Biochemist: What is the target, and where does the binder sit?

Structural biologist: It is an Actinomycetota protein containing an RNA polymerase sigma factor 70 region 4 type 2 domain. The binder, a nanobody, sits against several helices and neighbouring loops. All structures and binding outcomes here are computed, not measured.

Biochemist: The target sequence is: MSPEEFTATYRQLLPQITKYLARRVSPSDVEEIASRIFEIAWLKRTQAPKGFELPWLYRIAGYVVANHRRSENTKASFLLGFRPIDSSPSAEEIAISDLALSEAWAKLTPAERLVISLSAFEGLDNPSAAITLEISTNAFALRLSKAKAKLRKLLS

The starting nanobody, numbered sequentially along its chain, is: QVQLVESGGGMVQPGGSLRLSCAASGFISNFDVSSWVRRAPGKGPEWVSTIISYLEFTYYADSVKGRFTISRDNAKNTLYLQMNSLKPEDTALYYCARSSFGSIFRGGPGHWGQGTQVTVSS

Backbone model:
């Protein structure tokens, strides 16, 4: 794969990687971490499963984010699917629609949030998410089913 | 761009039933979180019910449990609230609100309608 072929294939995926990172790291770190992800993807490009470049990029992203978090021990729990609200939305919107779901989400483990996030936020089907996590499709399906059941129970 | 239009409100006697609808004009995915919220005269907003399509799960405020049922028709892009055994205390302006599962946590823009009036009186 030439540098030109790599750029053509992977430049289109930058917005999706940016959104992935925005849910998981500080906004000020997104650009640096994205650059690191694409650097690793270039170095390992012969390992990319044909037709599954995005789930494979998410695999790399997972490793880079995990390393980033280890050097920052104090990351806010809000960054796994949460962002601070920087505007003053009406009390009606915040007080009513967010509380129960936000509290239940916070009670999930990081692993449970990850499998739900790959499915719900990144929109991966089970085979694609399994590539990301380096597990079987059936194992992902089971983990996802259990995580969803726990979230339902916490909302009950 | 999603636009929401509530309908189905009206006047009804205590013990009666109404079915509220919320039609969406844009794409609505299985990742949507949809809620009904009501505002009684002179009072603040009160959450009524939520359906989370991704979880296949519904939940309700204690004041309406057993009497109200939230549902969704994906083919019609429409959210419903079936209200049975209505009480004068249910008199309110009823709004639907819809947002993606992820945007609730990020504080992103939700979508909501203008409301439909429900009046329960003799």
């Amino acid at each position: 794969m030439s540098p030109e072929e790599f750029t053509a294939t992977y430049r289109q995926l930058l917005p999706q990687i940016t959104k992935y990172l925005a849910r998981r790291v500080s906004p000020s770190d997104v650009e640096e971490i994205a650059s690191r992800i694409f650097e690793i993807a270039w170095l390992k490009r012969t390992q990319a499963p044909k037709g599954f470049e995005l789930p494979w990029l998410y695999r790399i992203a997972g490793y880079v984010v995990a390393n980033h978090r280890r050097s920052e021990n104090t990351k806010a729990s809000f960054l796994l699917g949460f962002r601070p609200i920087d505007s003053s939305p009406s009390a009606e919107e915040i007080a009513i629609s967010d509380l129960a779901l936000s509290e239940a989400w916070a009670k999930l483990t990081p692993a449970e949030r990850l499998v739900i996030s790959l499915s719900a936020f990144e929109g991966l089907d089970n085979p694609s998410a399994a590539i990301t996590l380096e597990i079987s499709t059936n194992a992902f399906a089971l983990r996802l089913s259990k995580a969803k059941a726990k979230l339902r129970k916490l909302l009950s | 761009q999603v636009q929401l239009v509530e309908s189905g409100g009206g006047m009804v006697q205590p013990g009666g039933s109404l079915r509220l609808s919320c039609a969406a004009s844009g794409f609505i995915s299985n990742f949507d979180v949809s809620s009904w919220v009501r505002r009684a005269p002179g009072k603040g907003p009160e959450w009524v019910s939520t359906i989370i399509s991704y979880l296949e799960f519904t939940y309700y405020a204690d004041s309406v449990k057993g009497r109200f049922t939230i549902s969704r028709d994906n083919a019609k892009n429409t959210l419903y609230l079936q209200m049975n055994s209505l009480k004068p205390e249910d008199t309110a302006l009823y709004y639907c609100a819809r947002s993606s599962f992820g945007s609730i946590f990020r504080g992103g823009p939700g979508h909501w309608g203008q409301g439909t009036q429900v009046t329960v009186s003799s």

Does predicted binding go down after changing the binder's Leu55 to Phe?

Structural biologist: Yes, predicted binding goes down. In CDR2, Leu55 rests against the target's Lys148 and Leu151 and makes a backbone hydrogen bond to Arg152. The variant has no reliable pose, so crowding by the ring is only a guess. Leucine stays.

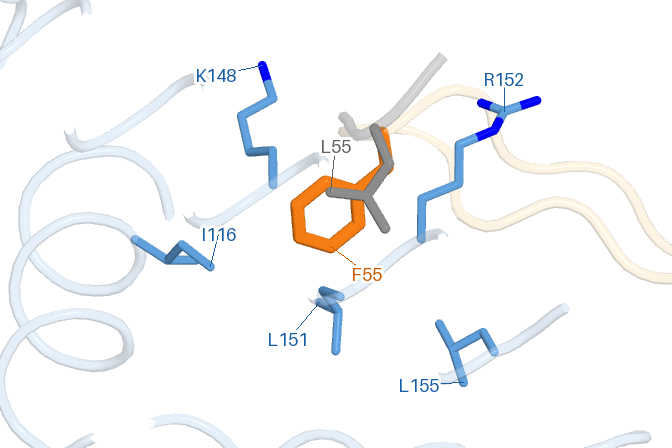
Leu55 to Phe near target Lys148, Leu151 and Arg152, with the old side chain gray, the new one orange and target residues blue. Throughout, dashed lines are the polar contacts of just the one model drawn; the text counts only contacts that most of the models share.

Biochemist: Tighter or looser after Tyr54 to Phe?

Structural biologist: Tighter, by prediction. This CDR2 residue loses its hydrogen bond to target Ser119 but keeps Ala120 and Lys148 and adds Ile116, so extra nonpolar contact may compensate. This becomes the parent sequence, on which the next variant is built.

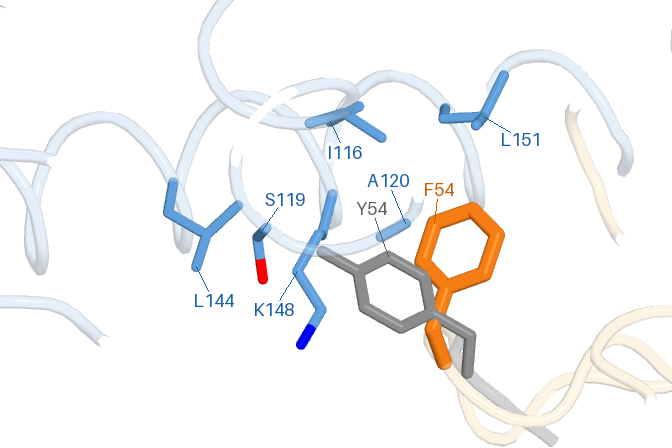
Tyr54 to Phe beside target Ile116, Ser119, Ala120 and Lys148.

Biochemist: Which way does computed affinity shift with Phe31 to Asp plus Phe54 back to Tyr?

Structural biologist: Upward, as modelled, and both are carried forward. Tyr54 regains its bond to target Ser119. In CDR1, Phe31 has no lasting contact in the parent sequence, and Asp31 only grazes target Ala120. This variant differs from the start by Asp31 alone, so aspartate helps, though its own contacts don't explain why.

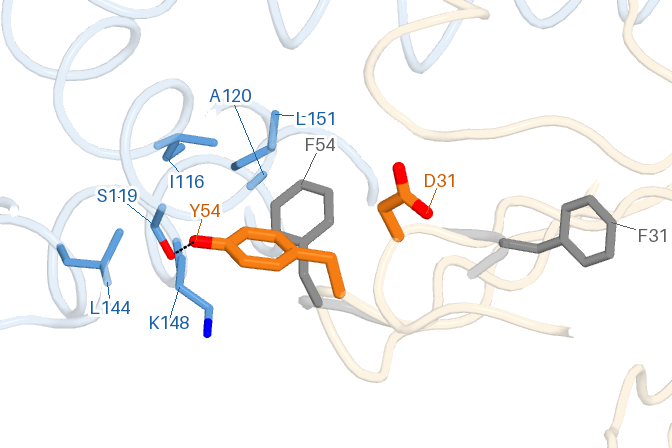
Phe31 to Asp and Phe54 to Tyr, with target Ser119, Ala120 and Lys148.

Biochemist: Is Gly102 to Glu bad news for modelled binding?

Structural biologist: No, the prediction is good news. In CDR3, glycine merely brushes target Phe121, whereas glutamate lies against it and forms a salt bridge with target Arg23 as the pose shifts. Pairing opposite charges plausibly supplies the gain. Glu102 joins the parent sequence.

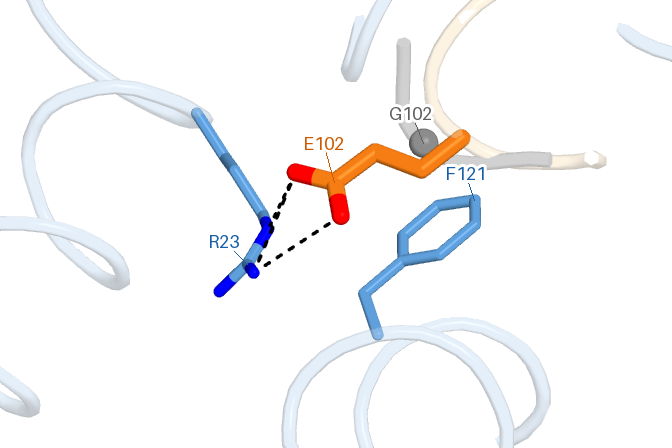
Gly102 to Glu beside target Arg23 and Phe121.

Biochemist: Are Phe57 to Ile and Glu102 to Tyr together expected to leave binding intact?

Structural biologist: No, they impair predicted binding, and neither is kept. In CDR2, Ile57 retains phenylalanine's contacts with target Arg152 and Leu155. Tyr102 still meets target Arg23 but loses the salt bridge and the Phe121 contact, and the pose moves. The missing charge may matter, but the two effects cannot be separated.

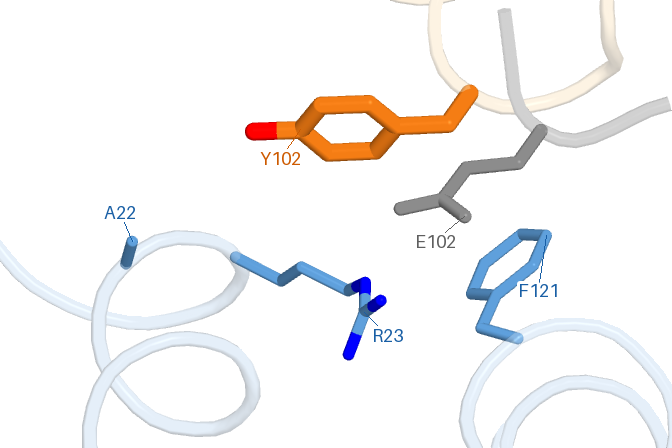
Glu102 to Tyr near target Ala22, Arg23 and Phe121.

Biochemist: Would one expect the Phe105 to Gln variant to bind less well than the parent sequence?

Structural biologist: Yes, it is expected to bind less well. Phe105 in CDR3 touches the target's Gly81, Trp105 and Phe121, of which glutamine keeps only Trp105. A polar amide probably suits this aromatic patch poorly. Phenylalanine remains.

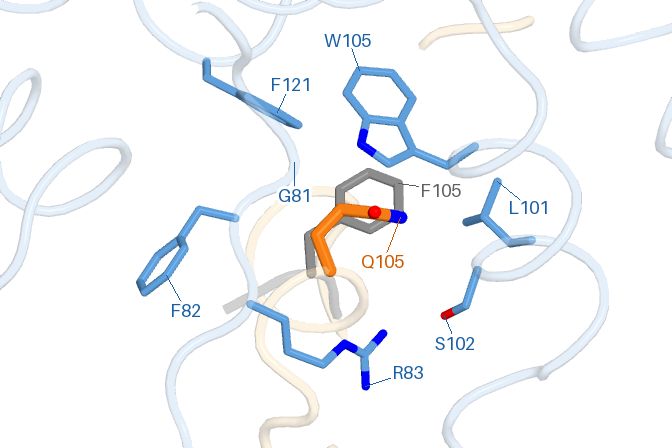
Phe105 to Gln among target Gly81, Trp105 and Phe121.

Biochemist: Does computed binding fall with Phe57 to Arg?

Structural biologist: Yes, it is predicted to fall, so Phe57 stays. Arginine loses target Leu155 and brings a positive charge close to target Arg152, with a shift in pose. Repulsion and lost hydrophobic contact could both contribute.

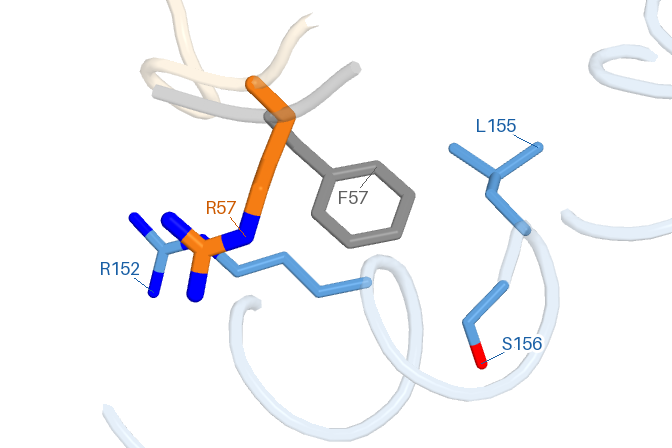
Phe57 to Arg beside target Arg152, Leu155 and Ser156.

Biochemist: Tighter or looser with Gly110 to Ala?

Structural biologist: Neither, really, in the prediction. This CDR3 glycine skims target Ile94, and alanine makes no persistent contact, suggesting a peripheral position with room for a methyl group. The parent sequence is unchanged.

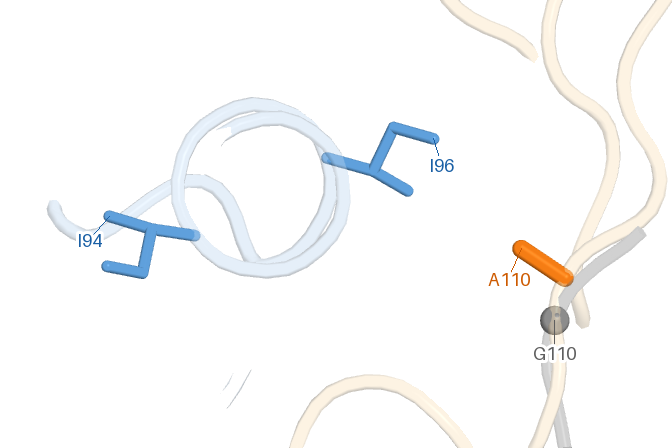
Gly110 to Ala near target Ile94 and Ile96.

Biochemist: In which direction does Phe57 to Lys move modelled affinity?

Structural biologist: Downward; predicted affinity drops sharply. Lysine keeps target Arg152 but loses Leu155, and the pose changes. As with arginine, a positive side chain seems ill suited here, though the contacts don't explain the larger penalty. Phe57 is retained.

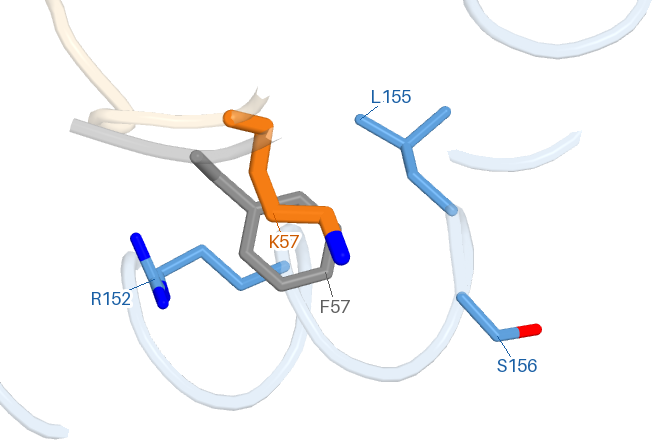
Phe57 to Lys beside target Arg152, Leu155 and Ser156.

Biochemist: Is Tyr54 to Leu bad news?

Structural biologist: Yes, very bad news for modelled binding, so Tyr54 stays. Leucine still reaches target Ala120 and Lys148 but loses the Ser119 hydrogen bond, while the binder's Phe101 loses target Ile116 and Ala120. Phe54 also lacks that bond and fares well, so the missing aromatic ring is the likelier cause.

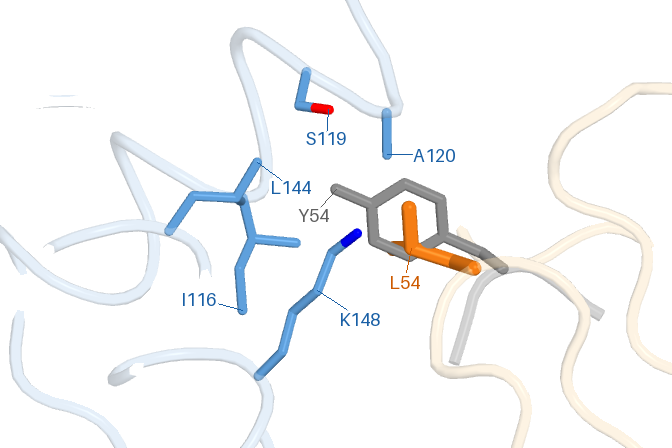
Tyr54 to Leu near target Ser119, Ala120 and Lys148.

Biochemist: Do Gly107 to Tyr and Gly110 to Phe leave computed binding intact?

Structural biologist: Yes, predicted binding is essentially untouched. In CDR3, position 107 trades a faint contact with target Arg83 for a firmer one with Pro89, and position 110 grazes target Ile96 and Ser97 instead of Ile94. Framework contacts with target Glu93 and Ile94 are lost, perhaps cancelling any gain. Neither substitution is kept.

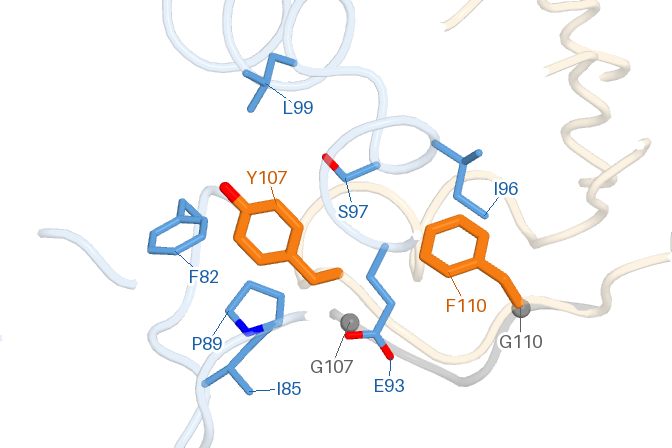
Gly107 to Tyr and Gly110 to Phe, with target Pro89, Ile96 and Ser97.

Biochemist: Is the Leu55 to Tyr variant expected to bind less well than the parent sequence?

Structural biologist: Yes, it is predicted to bind much less well. Tyrosine keeps target Lys148 and reaches Ile116, but gives up Leu151 and the backbone bond to Arg152 as the pose shifts. Together with the Phe55 variant, this suggests that the spot fits a branched aliphatic chain better than a ring. Leu55 stays.

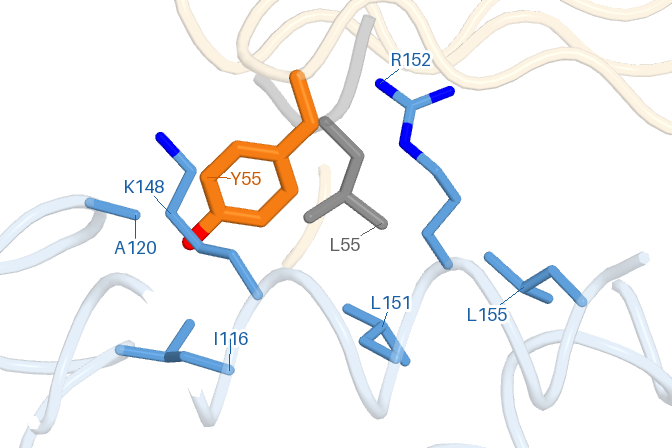
Leu55 to Tyr among target Ile116, Lys148, Leu151 and Arg152.

Biochemist: Does predicted binding go down with Phe101 to Trp plus Phe105 to His?

Structural biologist: Yes, computed binding goes down, and both are set aside. Phe101 in CDR3 contacts the target's Leu101, Trp105, Ile116, Ala120 and Phe121; in a shifted pose, tryptophan exchanges Ala120 for Leu151. The binder's His105 leaves the aromatic patch for target Leu80. That loss echoes the glutamine variant, but either substitution could be responsible.

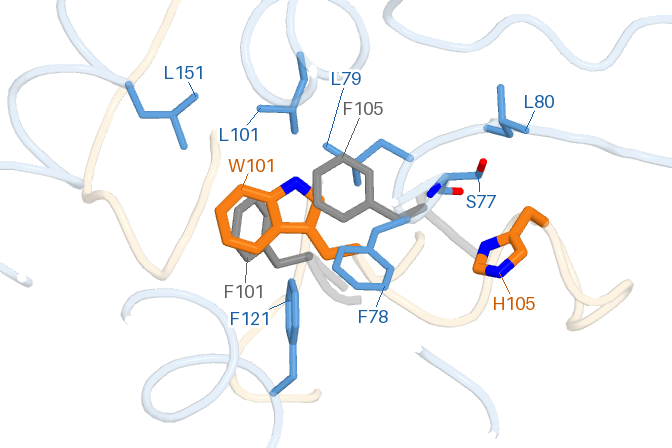
Phe101 to Trp and Phe105 to His, with target Leu80, Leu101, Phe121 and Leu151.

Biochemist: Tighter or looser after Tyr59 to Phe?

Structural biologist: Looser, as modelled. Tyr59 in CDR2 leans on target Leu155, which phenylalanine scarcely reaches. The hydroxyl may help position the ring, although it shows no hydrogen bond to the target in the parent sequence. Tyrosine is kept.

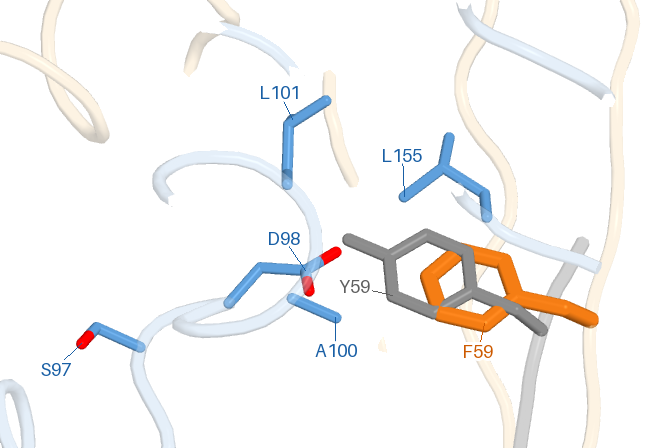
Tyr59 to Phe near target Asp98, Leu101 and Leu155.

Biochemist: Which way does Phe101 to Tyr shift computed affinity?

Structural biologist: Steeply downward, by prediction. The pose moves, and the ring keeps target Ala120 and Phe121 but loses Leu101, Trp105 and Ile116. Burying a hydroxyl in this hydrophobic pocket is probably costly. Phe101 stays.

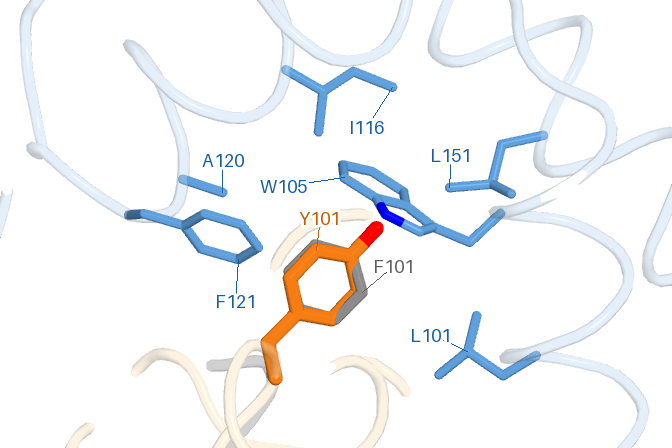
Phe101 to Tyr among target Leu101, Trp105, Ile116, Ala120 and Phe121.

Biochemist: Which variant is best overall?

Structural biologist: The one carrying Phe31 to Asp and Gly102 to Glu. It is predicted to bind far better than the start, with moderate confidence in the interface. Its sequence is: QVQLVESGGGMVQPGGSLRLSCAASGFISNDDVSSWVRRAPGKGPEWVSTIISYLEFTYYADSVKGRFTISRDNAKNTLYLQMNSLKPEDTALYYCARSSFESIFRGGPGHWGQGTQVTVSS

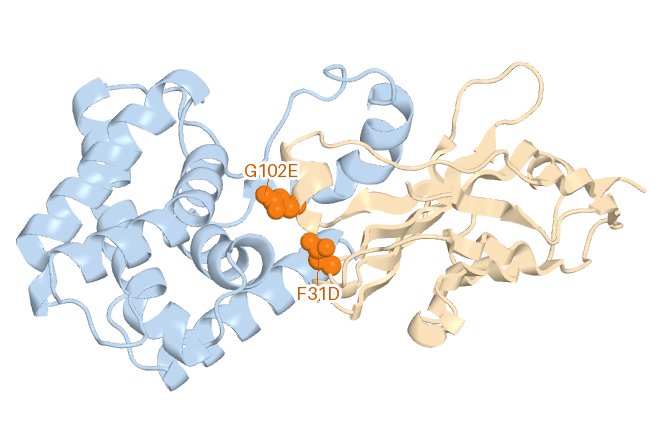
The whole final complex, with the target pale blue, the binder pale orange and side chains that differ from the start as orange spheres.

Biochemist: So what does this target want from a binder?

Structural biologist: The predictions favor a hydrophobic core with suitable charges around it. In CDR3, that means Phe101 and Phe105 against the target's Trp105 and Phe121, and Glu102 paired with target Arg23. In CDR2, they favor an aromatic ring at 54, leucine at 55, and Phe57 and Tyr59 over target Leu155. Aspartate is preferred to phenylalanine at binder position 31, while the larger side chains tried at 107 and 110 bring no benefit. On the binder, the predictions argue against polar groups at 101 and 105, leucine at 54, rings at 55, removing the hydroxyl at 59, and positive charge at 57 beside the target's Arg152.